The target was a bacterial transposase.

Target sequence: MPLSFDNLRKGKKYSMRNYDEVFDFQVMEIPEEGVFKVKDLNTLEVYLLNDLLQYGKGKDFDLNEL

Starting antibody Fv, numbered sequentially along each chain: VH: EVQLVESGGGLVQPGGSLRLSCAASGFTSSKYYTHWVRQAPGKGLEWVASITWYVDVAYYADSVKGRFTISADTSKNTAYLQMNSLRAEDTAVYYCARNPFSGGYSSGAAFDYWGQGTLVTVSS VL: DIQMTQSPSSLSASVGDRVTITCRASQSTGIFVAWYQQKPGKAPKLLIYSNDKLQSGVPSRFSGSRSGTDFTLTISSLQPEDFATYYCQQKHFLTITFGQGTKVEIK

A model of the two together, with the target as the first chain:
């Protein structure tokens, strides 16, 4: 079963699958409840995790700690 | 009333730089994404860059990555687009636009208010 | 990178006609599409968001729908003020993409 977003912690690393894409990231900040500023472990880009979910969770959605 | 007003457009030579401003009024910009969208003469709409003011996270189209920087000044309720290494293909009307930042996931990016645009001409 | 292929590129229709414009997403699913109207010399105006939700102040003759990767804007009875160019738009992960536009001309 995927982790809940409530389980994400600053400094921890995670892998998310959604819509045939995989994002490996480290949580850099949690500015407010439900908002996650992350750094991609492959591209080194900083983004909001929330922006990868603007289309919701697909049938392949998964979220695990690395 | 909600308003977005672009300024700073003009004529510039290739390789030059220009800074556009998007002054917002009638709403608190930290609750919104601000976007730049451009339209070359006679052409369609092209997304350029986006910023979330509250957490200062920015996104760029591949065509401008490394050359353009979007930023925001919350004290002035104004977003900026710094354009460096300008090319002829950057010639366009530049619009700023917004969509709400909900803090959770949303049902997409729908730009409910747009400015009037500012023309950037890159020509020798 | 996802593409939005909009068709037709242009069309001519008479006042009162039903007009249908289609936008096709190239690969990804779970997409929410917005539709914009743009008149010459003006900024785009939001018509439809989240595939089928009508923006406030937009006439009810405008509607949106989705079938698989095909997204449709429909004008049920074309009016003279509907002469404009229409764009679909989506966000796929961190990238925002517009269709190339459909110019609607009154016969």

All structures and changes in binding were computed predictions, not measurements.

## Design 1

The first design combined heavy Y54W + heavy S107G + light L94R. Originally, heavy Y54 lay against target E32, heavy S107 had no stable contact, and light L94 rested on target Y47 and L52. Together, the substitutions enhanced predicted affinity, and this design became the current lead.

Light R94 traded its packing for a salt bridge with target E45, while heavy W54 only grazed target E32 and heavy G107 brushed target Q54 and Y55. Heavy F101 also shifted from target L48 to N50. The new charge pair may have helped, although its effect was not isolated.

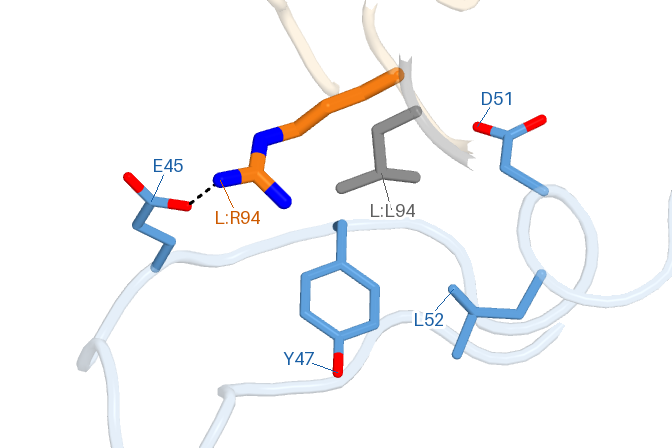
Light L94R near target E45, Y47 and L52, with the old side chain gray, the new one orange and target residues blue. Only one of the repeated predictions is pictured each time, with dashes for its possible hydrogen bonds; a bond that most other predictions lack is treated as absent in the text.

## Design 2

Next came heavy Y33F + Y105R + G107K. Heavy Y33 had packed against and hydrogen-bonded to target D51, heavy Y105 had lain on target G56 and K57, and heavy G107 had skimmed target Q54 and Y55. In this variant, the predicted interaction was greatly weakened, and the current lead was kept.

The complex could not be modelled reliably, so contacts offered no explanation. Losing the heavy Y33 hydroxyl or crowding the glycine site were possible causes.

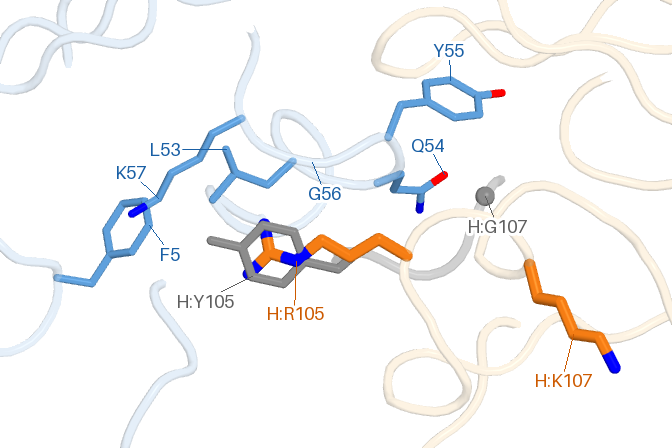
Heavy Y105R + G107K near target Q54, Y55, G56 and K57.

## Design 3

This design carried heavy Y59I + G104D + Y105W. Heavy Y59 had packed against target Y47 and D51 and hydrogen-bonded to target D51 and the L48 backbone. Heavy G104 had lacked a stable partner, and heavy Y105 had touched target G56 and K57. The modelled complex seemed more loosely bound than the current lead, and the substitutions were dropped.

Heavy W105 reached target F5, F36, N50 and L53, but neither heavy I59 nor D104 held a contact. Losing the interactions of heavy Y59 probably outweighed any new packing.

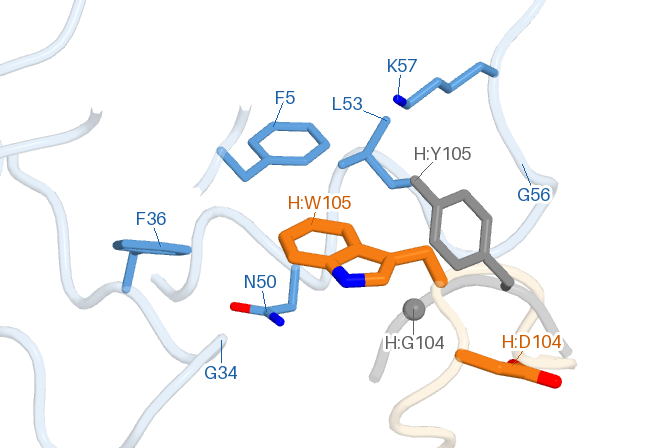
Heavy G104D + Y105W near target F5, F36, N50 and L53.

## Design 4

Heavy Y105M alone replaced the tyrosine lying on target G56 and K57. With it included, the binder was expected to track the current lead closely, and it was not adopted.

The methionine settled against target F5 and L53, apparently exchanging one set of contacts for another of similar value.

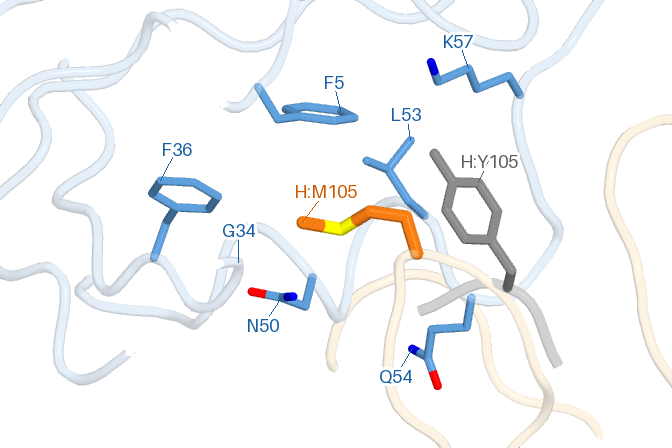
Heavy Y105M near target F5, L53 and K57.

## Design 5

Heavy G104L + light F32I replaced a glycine with no lasting contact and a phenylalanine resting on target Y55. Predicted affinity improved over the current lead, and both substitutions were carried forward.

Heavy L104 nestled against target F5, F36 and L53, whereas light I32 only grazed target Q54 and Y55. Covering that hydrophobic patch with leucine was a plausible source of the gain, though the substitutions were not tested separately.

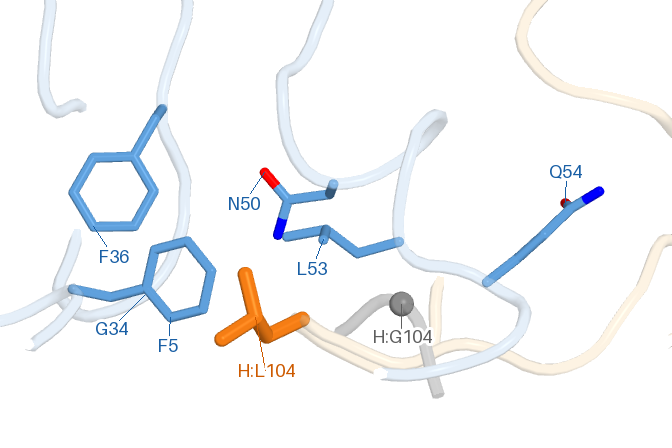
Heavy G104L near target F5, F36 and L53.

## Design 6

Heavy K31L + Y33N altered the first heavy-chain loop, where K31 had formed a salt bridge with target E32 and Y33 had engaged target D51. Set against the current lead, the variant was predicted to be a much weaker binder and was discarded.

Neither new residue kept a stable contact. Small gains elsewhere, including heavy W54 against target P31, apparently could not replace the polar interactions with the two acidic residues.

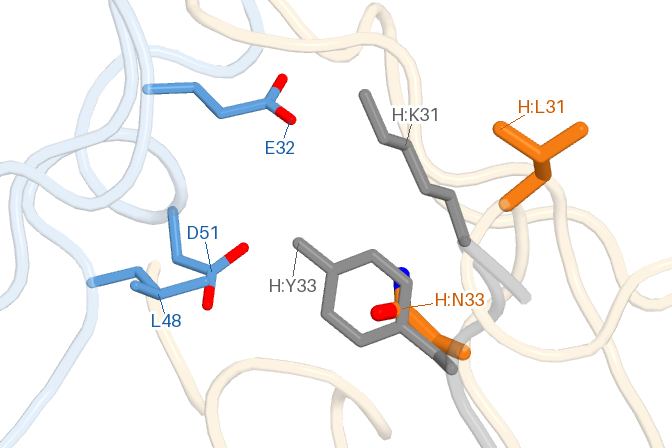
Heavy K31L + Y33N near target E32, L48 and D51.

## Design 7

The next combination was heavy Y33L + G103I + G108E. Heavy Y33 had hydrogen-bonded to target D51, while heavy G103 and G108 had lightly touched target N50 and Q54, respectively. The substitutions sharply reduced predicted affinity, leaving the current lead unchanged.

None of the new residues engaged the target steadily, and heavy Y105 lost its packing against target L53 and G56. A leucine side chain cannot donate a hydrogen bond, and replacing the glycines may also have distorted the third heavy-chain loop.

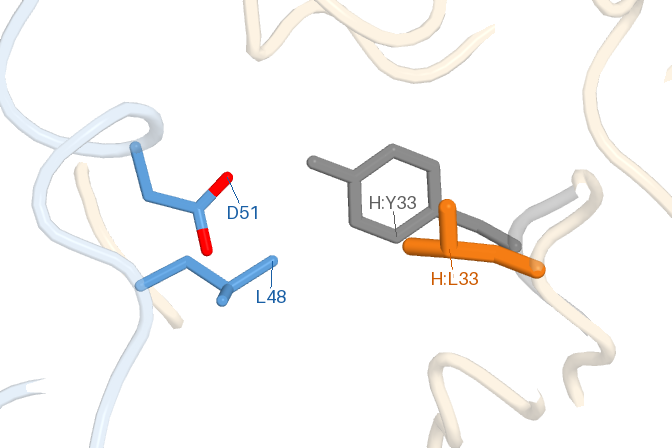
Heavy Y33L near target L48 and D51.

## Design 8

Heavy T52L + Y59I replaced a threonine touching target L48 and the tyrosine engaging target Y47, L48 and D51. The computed interaction was weakened relative to the current lead, and the pair was set aside.

Heavy L52 still met target L48, but heavy I59 retained only a glancing contact with target D51. The missing ring and hydroxyl were therefore the likelier cause.

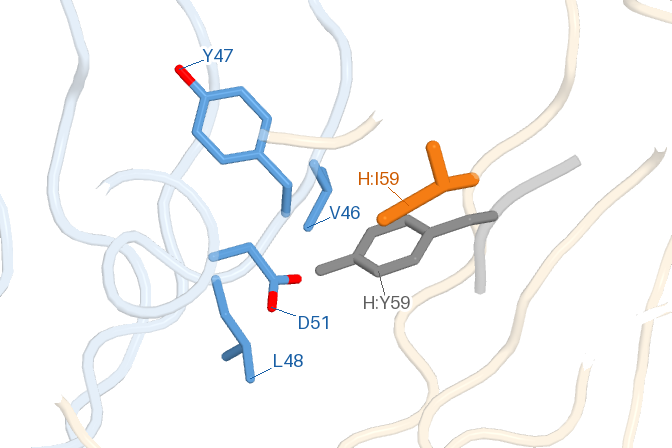
Heavy Y59I near target Y47, L48 and D51.

## Design 9

This design joined heavy T52L + heavy F101L + light F93W. Heavy T52 had contacted target L48, heavy F101 had met target V35 and N50, and light F93 had lain against target E21, F23 and L52. The predicted complex seemed more loosely bound, so the current lead stood.

Heavy L52 kept its contact, and light W93 added packing against target Y19 and a hydrogen bond to target E21. Heavy L101, however, only skimmed target V35 and L48, suggesting that losing its ring cost more than the tryptophan supplied.

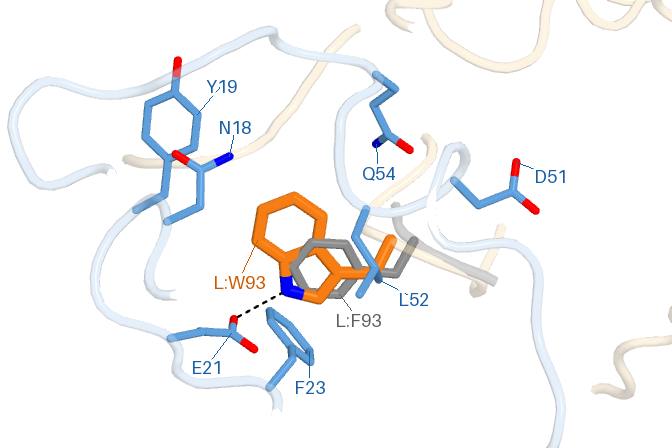
Light F93W near target Y19, E21, F23 and L52.

## Design 10

Heavy Y33H changed only the first-loop tyrosine bonded to target D51. With it included, the binder was expected to underperform the current lead, and it was not kept.

The histidine made no persistent contact. Although aromatic and able to form hydrogen bonds, it was probably too short to reach the carboxylate as tyrosine had.

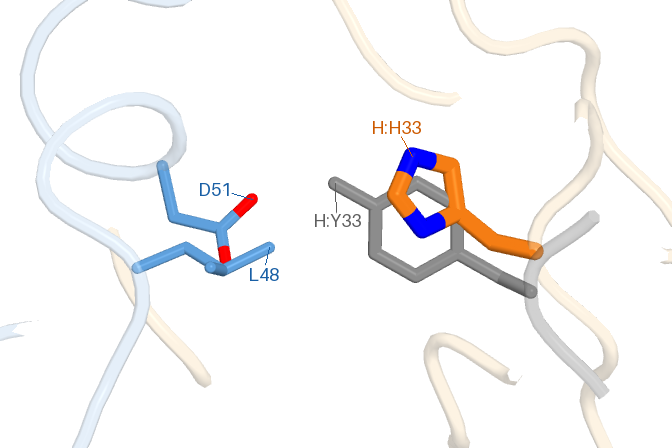
Heavy Y33H near target L48 and D51.

## Design 11

Heavy S106D + light I31F replaced residues that had brushed target Q54 and Y55, respectively. Predicted affinity remained about that of the current lead, which stayed in place.

Heavy D106 was still marginal, while light F31 packed against target Y19 and Y55. The contacts did not explain why this extra packing brought no net benefit.

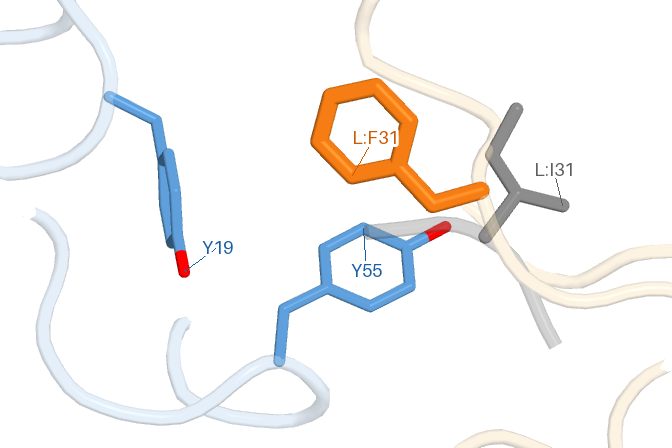
Light I31F near target Y19 and Y55.

## Design 12

Heavy G108L added a side chain where glycine had grazed target Q54. Set against the current lead, the variant was predicted to be a roughly equivalent binder and was not adopted.

Leucine likewise only grazed target Q54, and light K91 lost a backbone hydrogen bond to that residue. The site seemed to tolerate bulk without rewarding it.

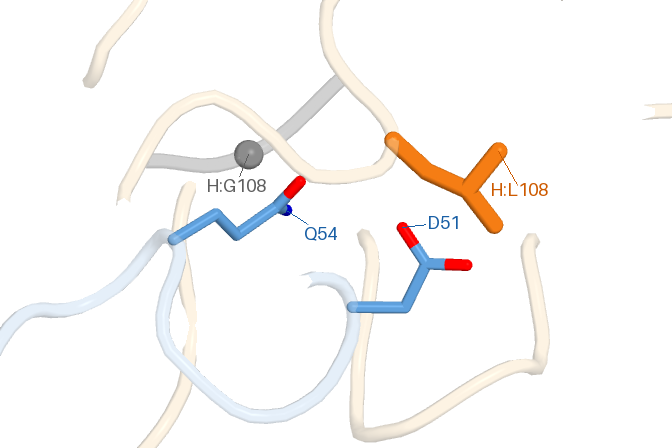
Heavy G108L near target D51 and Q54, with the earlier binder superimposed on the new pose.

## Design 13

Heavy Y59L changed only the tyrosine that had packed against target Y47 and hydrogen-bonded to target L48 and D51. The substitution reduced predicted affinity relative to the current lead and was dropped.

Leucine scarcely reached target D51. Together with the isoleucine variants, this suggested that an aliphatic side chain could not replace the ring and its hydroxyl.

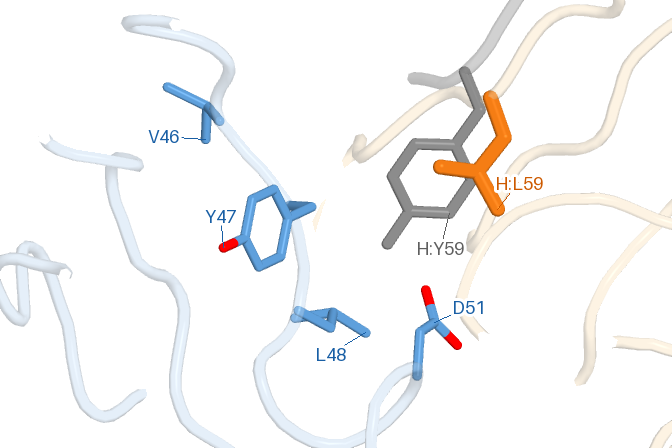
Heavy Y59L near target Y47, L48 and D51.

## Design 14

Heavy F101S replaced the phenylalanine lying against target V35 and N50. In this variant, the computed interaction was greatly weakened, and the current lead was retained.

Serine held no stable contact. As the leucine variant had hinted, this position probably needed a large side chain to reach and cover the target surface.

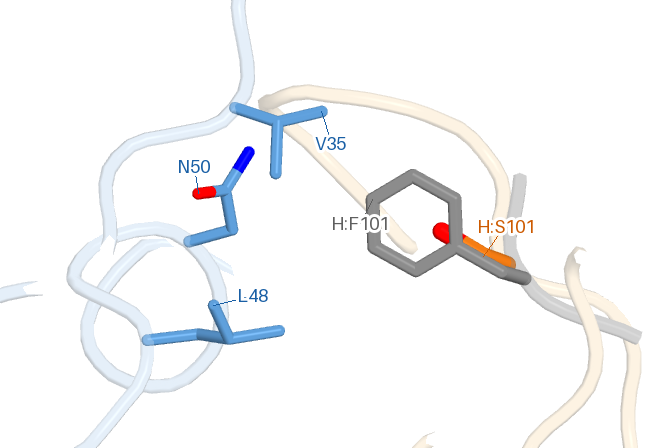
Heavy F101S near target V35, L48 and N50.

## Design 15

Light F93Y added a hydroxyl to the ring contacting target E21, F23 and L52. The modelled complex seemed more tightly bound, and this design became the current lead.

Tyrosine preserved those contacts, adding packing against target Y55 and a backbone hydrogen bond to target Q54. Heavy G107 and light H92 also gained hydrogen bonds to target Q54 and Y55, respectively. The benefit may thus have come from better seating of both loops.

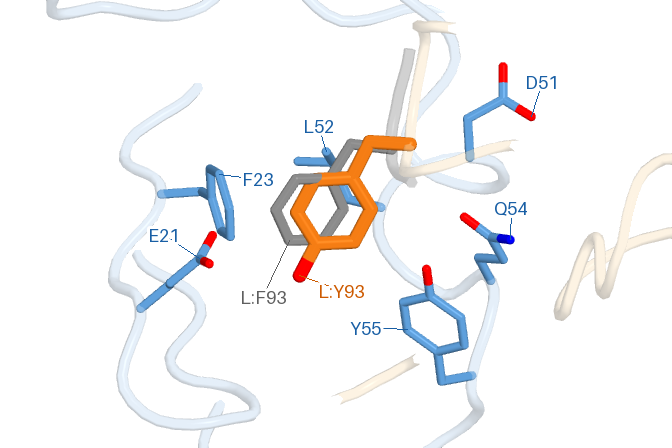
Light F93Y near target E21, F23, L52, Q54 and Y55.

## Design 16

Heavy G108R replaced the glycine lightly touching target Q54. With it included, the binder was expected to underperform the current lead, and it was discarded.

Arginine found no steady partner, and hydrogen bonds from heavy G107 to target Q54 and from light H92 to target Y55 disappeared. Since leucine had been tolerated, arginine's charge or greater length may have disturbed this network.

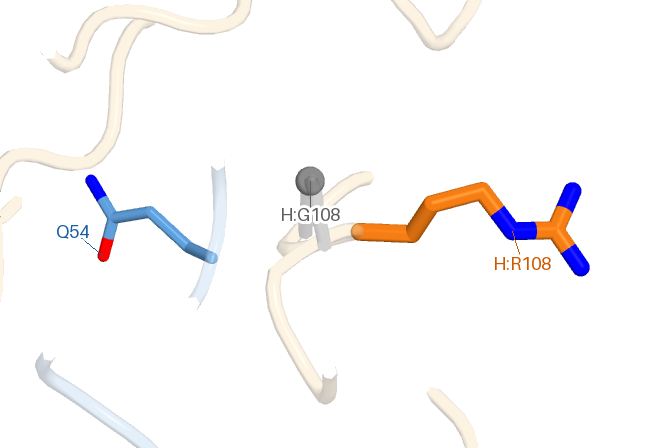
Heavy G108R near target Q54.

## The final design

Design 15 was the best overall, with far better predicted binding than the starting antibody. It carried heavy Y54W + G104L + S107G and light F32I + F93Y + L94R.

Final sequence: VH: EVQLVESGGGLVQPGGSLRLSCAASGFTSSKYYTHWVRQAPGKGLEWVASITWWVDVAYYADSVKGRFTISADTSKNTAYLQMNSLRAEDTAVYYCARNPFSGLYSGGAAFDYWGQGTLVTVSS VL: DIQMTQSPSSLSASVGDRVTITCRASQSTGIIVAWYQQKPGKAPKLLIYSNDKLQSGVPSRFSGSRSGTDFTLTISSLQPEDFATYYCQQKHYRTITFGQGTKVEIK

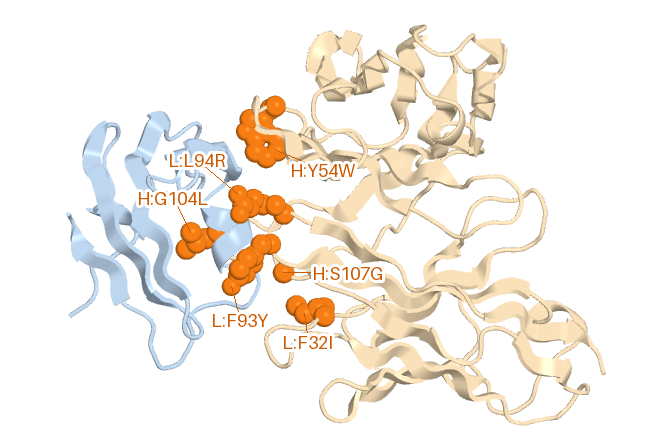
The final complex, with the target pale blue, the binder pale orange and side chains that differ from the start as orange spheres.

The predictions favored a binder that surrounded target D51 with polar partners: tyrosines at heavy 33 and 59, supported by a salt bridge from light K91. They also favored phenylalanine at heavy 101 against target V35 and N50, and tyrosine at light 93 against target F23, L52 and Y55.

Less certainly, because these positions changed only in combinations, they favored leucine at heavy 104 on target F5, F36 and L53, glycine at heavy 107 beside target Q54, and positive charges at heavy 31 and light 94 opposite target E32 and E45. They argued against shortening the aromatic residues at heavy 33, 59 and 101 or placing arginine at heavy 108, and added contacts elsewhere did not rescue designs that lost an aromatic anchor.